Editing a nanobody against tubulin-specific chaperone A

The target is bacterial tubulin-specific chaperone A.

Target sequence: MTISDRYREITREVRAFVTGLGEGEEGAENRRFREAGKALATLDELREAVGDIPRIKLESSLTPVLLKAHQKLDQARLLFEEAGEEDRAAKAWELEQKIYRLLNDL

Starting nanobody, numbered sequentially rather than by an antibody scheme: EVQLVESGGGLVQPGRSLTLSCAASGFTSNNYLMGWYRQAPGKQRELVAAIVRRGSTPADSVKGRFTISRDNAKNSIYLQMNSLRPEDTALYYCARMELGSSPGGKTVWGQGTQVTVSS

Backbone model:
């Protein structure tokens, strides 16, 4: 599986997570949901273009985006923990781990 | 044992600079995603800057003012904070992201170092 395939897969998983958050009364008003949404928005900036990035440029192109997405998911995780939403915090943590593994493999 | 020890905090005037240090022991910091977090009174802990072996990025709120760096010979990471503002007042933590597949994996935290920016 290529780096760009893994990036797109992570983006799809983050999208599924964020989409699952937006149907409650806590939608866009809740900071924990907004921070998760910012992670998705960050990843989406490169989703369409990532397959066209030359291999030699992948590390420099993806590192800042992946770190920022990790930042937003980690903020959301901490907020989910505070709100007592342990399943959502655990899912955010799982997604952070996938981003971290991709960062290590660049 | 795995430990992170922060230092370099203090009371400073707006517009001044500080450098925070985080000495890591019990593991090689270059092999991990490391970061600086902060928590102001009444606010949630937030990431300020992160670093991996191959690059770093600051949070948007501090971009252009704060820089994270690493010294592998000293197994340490640093946060250079310039143009400090009162809203930067917080307890600053060094953190190591834990690698693992289990939900609820653990970030390793330092004890924190206080930065207070006031006139």
């Amino acid at each position: 599986m290529t780096i760009s395939d893994r990036y797109r897969e992570i983006t799809r998983e983050v999208r599924a997570f964020v989409t699952g958050l937006g149907e409650g009364e806590e939608g866009a008003e809740n900071r924990r949901f907004r921070e998760a949404g910012k992670a998705l928005a960050t990843l989406d900036e490169l989703r369409e273009a990532v397959g066209d990035i030359p291999r030699i440029k992948l590390e420099s192109s993806l590192t800042p985006v992946l770190l920022k997405a990790h930042q937003k998911l980690d903020q959301a995780r901490l907020l989910f923990e505070e709100a007592g939403e342990e399943d959502r915090a655990a899912k955010a943590w799982e997604l952070e781990q996938k981003i971290y593994r991709l960062l290590n493999d660049l | 044992e795995v430990q992170l020890v922060e230092s370099g905090g203090g009371l400073v005037q707006p517009g001044r600079s500080l450098t925070l240090s985080c000495a890591a022991s019990g593991f090689t910091s270059n092999n991990y995603l490391m970061g600086w977090y902060r928590q102001a009174p009444g606010k949630q802990r937030e990431l300020v800057a992160a670093i991996v072996r191959r690059g770093s990025t600051p949070a948007d709120s501090v971009k252009g003012r704060f820089t994270i760096s690493r010294d592998n010979a000293k197994n340490s990471i640093y946060l250079q904070m310039n143009s400090l503002r009162p809203e930067d007042t917080a307890l600053y933590y060094c953190a190591r992201m834990e690698l693992g597949s289990s939900p609820g994996g653990k970030t390793v935290w330092g004890q924190g170092t206080q930065v207070t920016v006031s006139s």

Every structure and binding outcome here comes from computation, not from measurement.

1. The model suggests that p.Leu33Tyr, in CDR1, leaves affinity about where it was. Binder Leu33 rests against target His70 and Tyr100, with a backbone hydrogen bond to the latter. Tyrosine keeps these contacts, reaches target Leu67 and hydrogen-bonds to His70, but binder Tyr37 loses its packing against target Asp74. The gains and the loss may cancel. The starting sequence remains the working design.

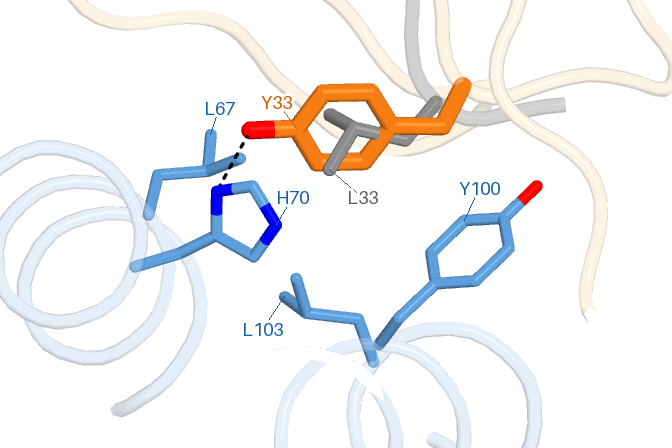
The p.Leu33Tyr edit, with the old side chain gray, the new one orange, and target Leu67, His70 and Tyr100 blue. The close-ups each come from a single predicted structure, whose polar contacts are dashed; the description keeps to bonds found in a majority of the models.

2. Binding-wise, the p.Met97Phe variant is predicted to be improved. In CDR3, binder Met97 lies against target His70, Trp93 and Tyr100. Phenylalanine retains those neighbours, adds target Asp74 and forms a backbone hydrogen bond to Tyr100. A rigid, flat ring probably fills this aromatic patch better than a flexible methionine. The edit enters the working design.

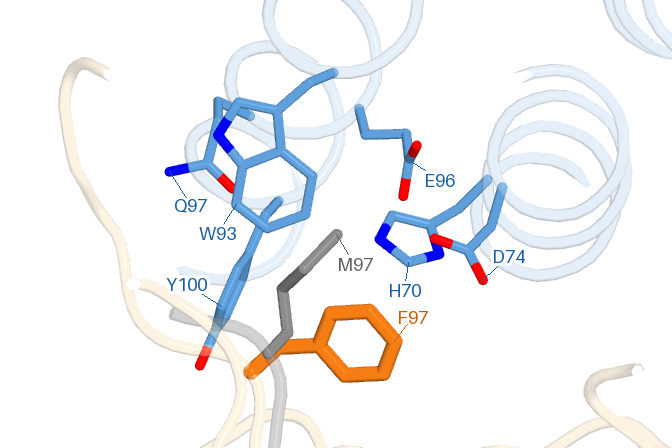
The p.Met97Phe edit among target His70, Asp74, Trp93 and Tyr100.

3. For p.Thr57Trp with p.Ser102Tyr, the prediction is essentially no change from the working design. In CDR2, tryptophan extends threonine's contact with target Leu67 to Pro64, Lys68 and Gln71. In CDR3, where serine only grazes target Trp93, tyrosine lies against Arg77, Ala89, Ala90 and Trp93 and hydrogen-bonds to Glu81. Losses elsewhere, including binder Asp60's salt bridge to target Lys72, may offset the wider footprint. Neither edit is kept.

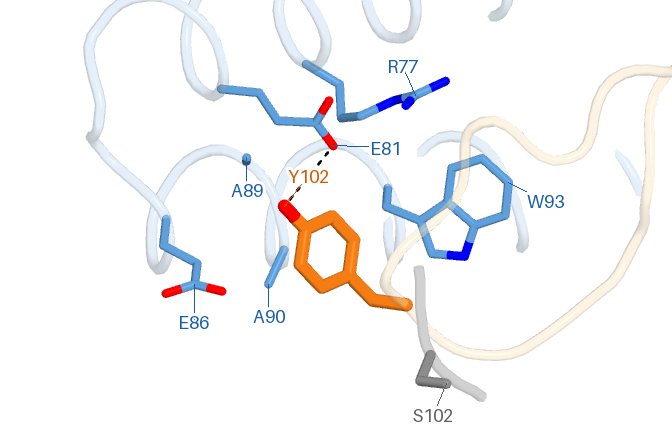
The p.Ser102Tyr edit with target Arg77, Glu81, Ala89, Ala90 and Trp93.

4. The model suggests that p.Leu33Ser, p.Val52Met and p.Ser56Ile together leave affinity far lower than before. In the working design, binder Leu33 sits against target Leu67, His70 and Tyr100, while in CDR2 Val52 presses on that same leucine and Ser56 skims it. The variant cannot be placed reliably, so its contacts are unknown. Serine may strip away useful hydrophobic packing, though the edits cannot be judged separately. All are dropped.

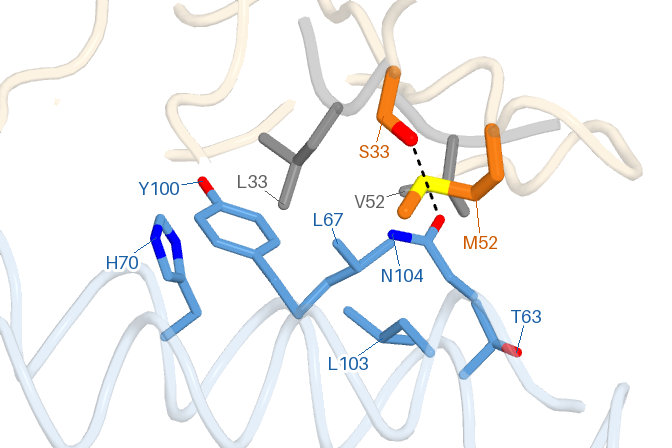
The p.Leu33Ser and p.Val52Met edits near target Leu67, His70 and Tyr100.

5. In computed binding, the variant with p.Ser56Asp and p.Phe97Val is severely impaired. No trustworthy complex emerges. Binder Ser56 has only a glancing contact with target Leu67, whereas Phe97 occupies the aromatic patch. A short, branched valine plausibly cannot span target His70, Trp93 and Tyr100, although the new negative charge may also contribute. The working design stands.

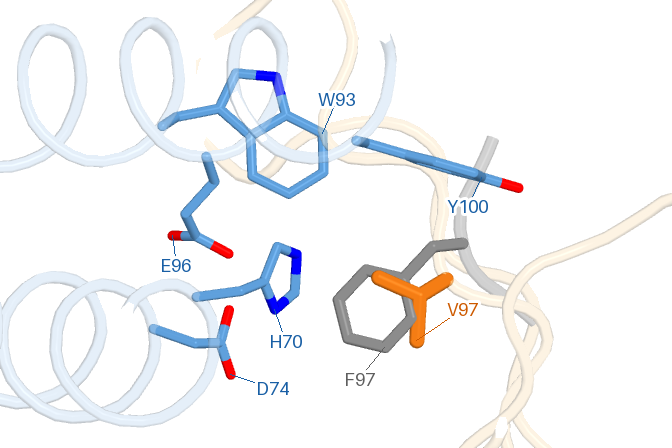
The p.Phe97Val edit, laid onto the earlier design's pose, with target His70, Trp93 and Tyr100.

6. For p.Leu33Arg with p.Arg54Ile, the prediction is a large regression from the working design. The first edit puts a charge where leucine meets target Leu67 and Tyr100. The second removes the CDR2 side chain that forms a salt bridge with target Glu59. Burying a charge is often costly, but with paired edits and no dependable structure, that explanation is tentative. Both are discarded.

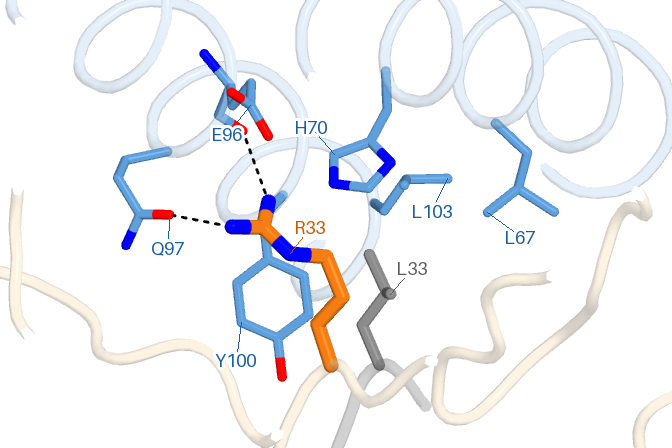
The p.Leu33Arg edit beside target Leu67, His70 and Tyr100.

7. The model suggests that p.Gly55Leu with p.Thr107Val leaves affinity far higher than before. In CDR2, glycine's faint contacts give way to leucine packing against target Glu59 and Thr63. In CDR3, valine replaces threonine's hydroxyl with a methyl and settles against target Trp93, previously just brushed. Binder Arg53 also gains a salt bridge to target Glu59, and framework Gln44 shifts from target Glu82 to Leu78. Better nonpolar packing is a plausible cause, but neither edit can take sole credit. Both are carried forward.

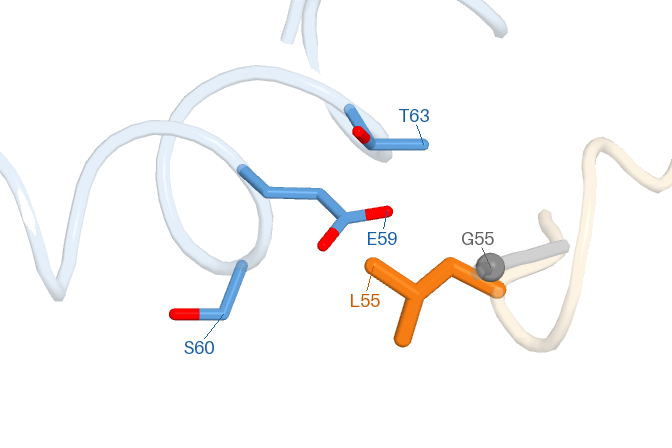
The p.Gly55Leu edit with target Glu59, Ser60 and Thr63.

8. Binding-wise, the variant with p.Arg53Leu, p.Ser56Tyr and p.Ser102Lys is predicted to be greatly impaired. Beforehand, binder Arg53 pairs with target Glu59 and hydrogen-bonds to the backbone of target Leu103, while the two serines make little or no contact. Afterwards, the model finds no convincing arrangement. The lost salt bridge is a tempting explanation, but added bulk or charge at the serines could equally be responsible. None of the edits is kept.

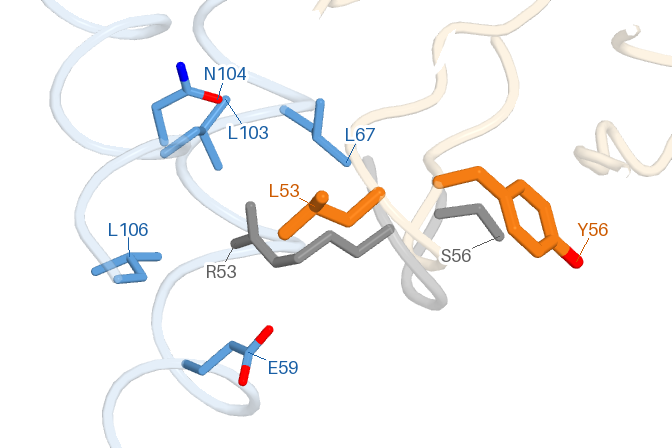
The p.Arg53Leu and p.Ser56Tyr edits near target Glu59, Leu67 and Leu103.

9. For p.Tyr32Glu, p.Ser56Asp and p.Gly104Arg together, the computed result is a regression from the working design. Each CDR receives a charge at the edge of the interface. Before and after, these positions only skim target Tyr100, Leu67 and the Trp93–Gln97 region, respectively. Elsewhere, binder Leu33 gains packing against target Leu67, while binder Tyr37, Leu55 and Leu99 each lose some. These mixed shifts do not clearly explain the decline. The edits are dropped.

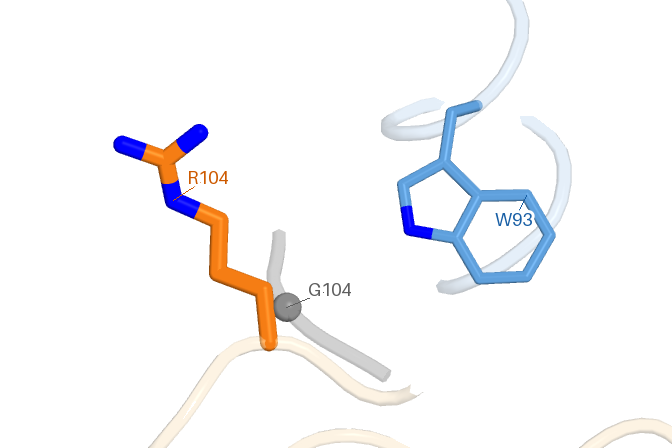
The p.Gly104Arg edit beside target Trp93.

10. The model suggests that p.Tyr32Ser, p.Leu55Ser and p.Pro58Tyr together leave affinity higher than before. Local contacts hardly explain this: binder positions 32 and 58 stay peripheral, and Ser55 gives up leucine's packing against target Glu59 and Thr63. The nanobody may instead sit a little differently, since its Leu33 gains contact with target Leu67, its Gln44 with Glu82 and its Leu47 backbone with Gln75, although its Asp60 loses a salt bridge to Lys68. All three edits join the working design.

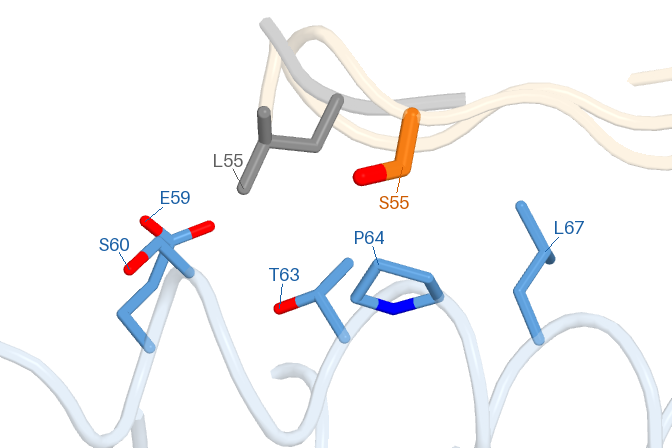
The p.Leu55Ser edit with target Glu59, Thr63, Pro64 and Leu67.

11. In modelled binding, the variant with p.Leu33Glu, p.Ser55Arg and p.Leu99Tyr is severely impaired. Binder Leu33 had been nestled against target Leu67, His70 and Tyr100, and CDR3 Leu99 against target Tyr100, Arg101 and Asn104, with Ser55 on the margin. The new placement is too uncertain to interpret. A carboxylate in nonpolar surroundings could be to blame, as could crowding by the larger side chains. The working design is retained.

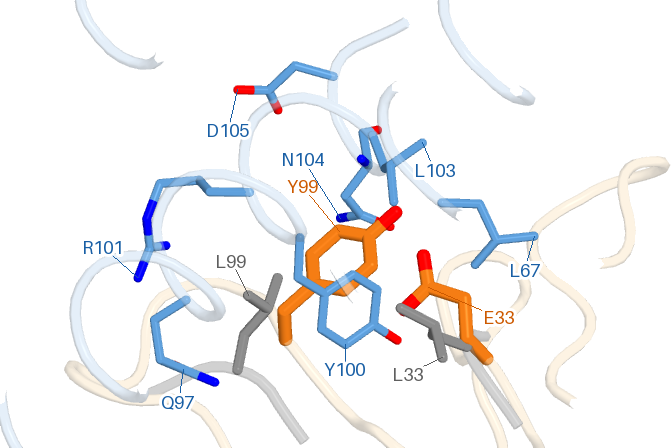
The p.Leu99Tyr and p.Leu33Glu edits, laid onto the earlier design's pose, with target Leu67, Tyr100, Arg101 and Asn104.

12. For p.Thr57Tyr, the prediction is no real change from the working design. Binder Thr57 by now lies against target Leu67, Lys68 and Gln71. Tyrosine does the same and adds a hydrogen bond to target Lys72. Such a bond may earn little because both partners could otherwise bond to water. Threonine stays.

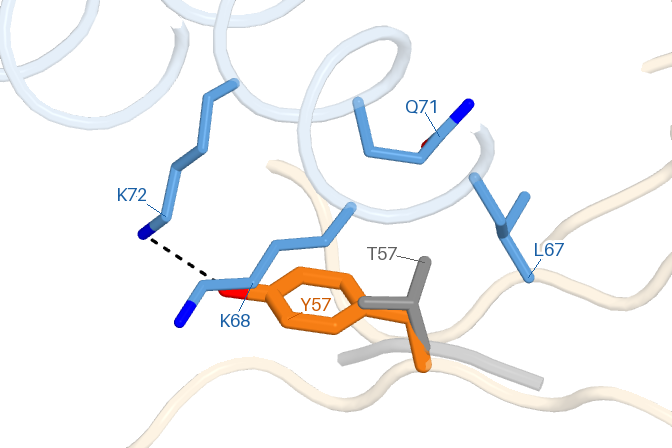
The p.Thr57Tyr edit alongside target Leu67, Lys68, Gln71 and Lys72.

13. The model suggests that p.Arg53Lys, p.Ser55Gly and p.Phe97Gly together leave affinity far lower than before. It offers no reliable bound structure. Lysine preserves the charge that pairs with target Glu59, and binder Ser55 has little contact to lose, but glycine at 97 removes the whole ring from the aromatic patch. That loss is the likeliest cause and echoes variant 5, though neither isolates it. The edits are discarded.

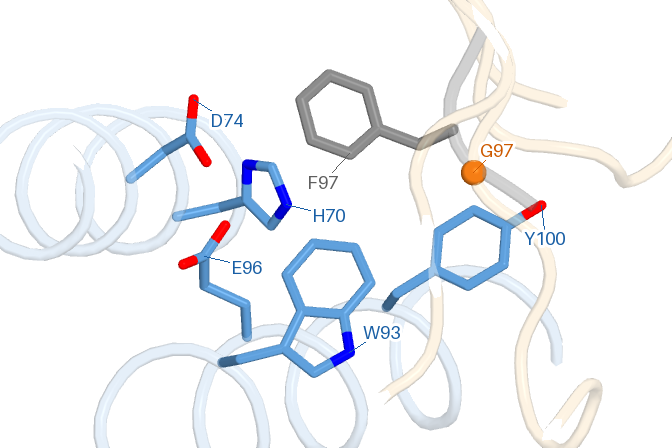
The p.Phe97Gly edit among target His70, Asp74, Trp93 and Tyr100.

14. Binding-wise, the variant with p.Leu33Val, p.Arg53Tyr and p.Ser101Trp is expected to be greatly impaired. It shortens the side chain facing target Leu67 and Tyr100, replaces the partner of target Glu59, and puts a bulky ring where CDR3 only brushes target Arg101. Without a credible complex, the cause stays open, but the result fits the idea that binder position 33 needs substantial hydrophobic bulk. Nothing is carried forward.

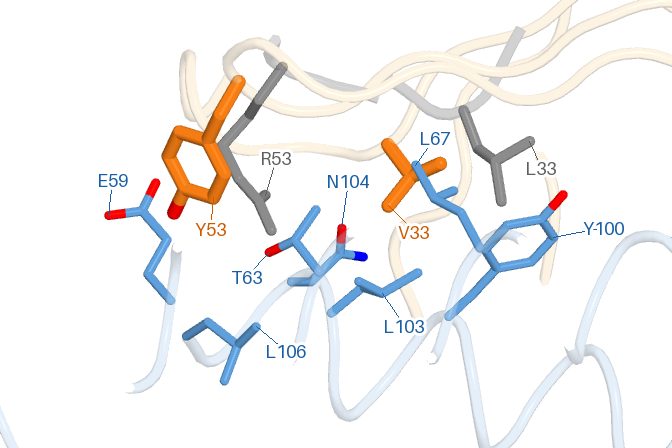
The p.Leu33Val and p.Arg53Tyr edits near target Glu59, Thr63, Leu67 and Tyr100.

15. For p.Arg53Leu alone, the computed result is about level with the working design. Arginine's salt bridge to target Glu59 disappears, as do its hydrogen bonds to target Thr63 and the Leu103 backbone. Leucine rests against Glu59 and Thr63, and binder Asn31 gains backbone hydrogen bonds to target Tyr100 and Asn104, perhaps compensating. The salt bridge thus looks dispensable, which shifts suspicion in variant 8 toward the other edits, although the background differs. Arginine stays.

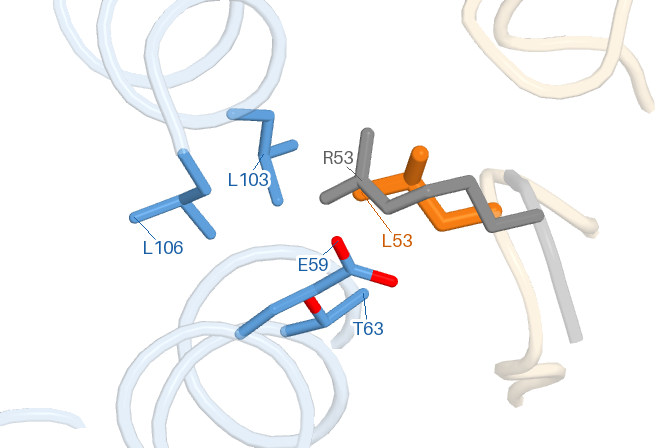
The p.Arg53Leu edit with target Glu59, Thr63, Leu103 and Leu106.

16. The model suggests that p.Tyr58Glu leaves affinity roughly where it was. Binder Tyr58, in CDR2, only grazes target Gln71 and Lys72, and glutamate makes no lasting contact. There seems to be little to lose here, so the gain in variant 10 probably does not depend on the tyrosine ring itself. The edit is not adopted.

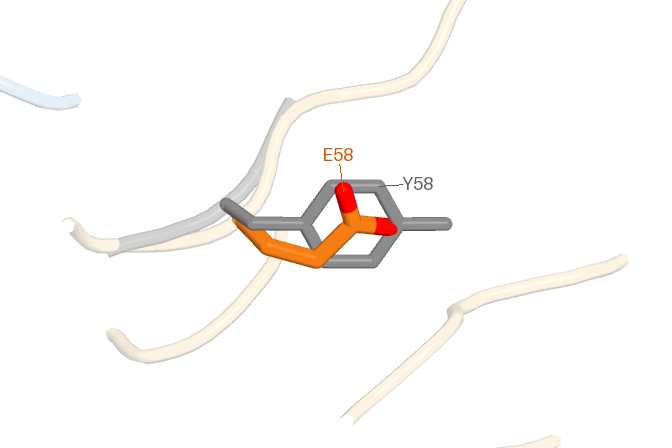
The p.Tyr58Glu edit, with no target residue near enough to draw.

17. In predicted binding, the variant with p.Arg53Thr, p.Arg54Ser and p.Ser55Phe is essentially unchanged. Threonine gives up arginine's polar bonds and merely skims target Glu59 and Thr63, while binder position 54 loses its faint contact with Glu59. Phenylalanine turns marginal position 55 into one that lies against target Ser60, Thr63 and Pro64. As in variant 15, packing may substitute for polar contacts. The working design stays as it is.

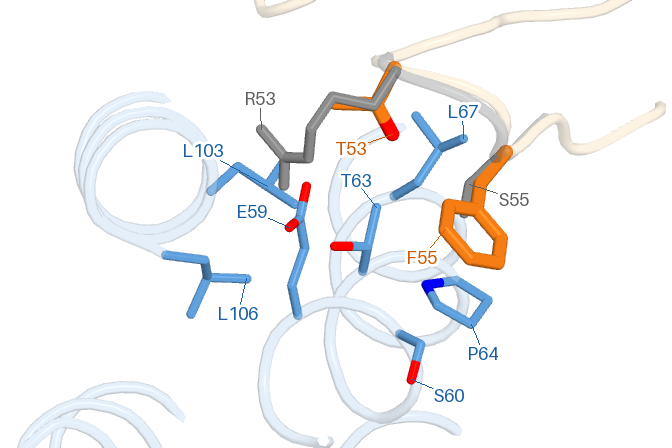
The p.Ser55Phe and p.Arg53Thr edits beside target Glu59, Ser60, Thr63 and Pro64.

The best design overall is variant 10: EVQLVESGGGLVQPGRSLTLSCAASGFTSNNSLMGWYRQAPGKQRELVAAIVRRSSTYADSVKGRFTISRDNAKNSIYLQMNSLRPEDTALYYCARFELGSSPGGKVVWGQGTQVTVSS

Relative to the start, it carries p.Tyr32Ser, p.Gly55Ser, p.Pro58Tyr, p.Met97Phe and p.Thr107Val. Its predicted binding is far better, and its interface is modelled with confidence.

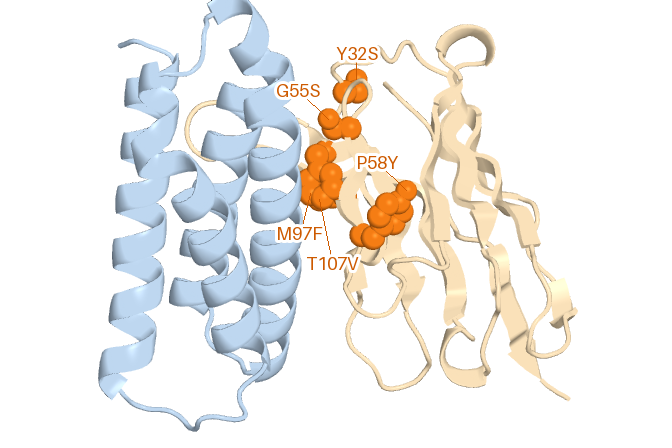
The whole final complex, with the target pale blue, the binder pale orange and side chains that differ from the start as orange spheres.

The predictions favor a binder that covers the target's helical surface around Leu67, His70, Trp93 and Tyr100 with hydrophobic side chains. Phenylalanine at binder position 97 has the clearest support, as the only edit to help on its own. Position 33 appears to need a sizeable uncharged residue, with leucine and tyrosine faring alike. Valine at 107 suits target Trp93, though its benefit is seen only in a pair, and binder Leu99 adds cover over target Tyr100.

Polar contacts surround this core in the final model. The CDR3 backbone hydrogen-bonds to target Trp93, Gln97 and Arg101. The framework contributes too, although no variant edits it: Tyr37 bonds to target Asp74, the Arg45 and Leu47 backbones to target Gln75, Glu46 to target Arg31, and Asp60 to target Lys38 and Lys72.

The predictions allow more freedom in CDR2, where position 53 accepts arginine or leucine, 58 accepts tyrosine or glutamate, and larger rings at 57 add contacts without evident benefit. They argue against shrinking Phe97, making position 33 small or charged, and replacing Ser56, though each of these warnings rests on variants with several edits at once.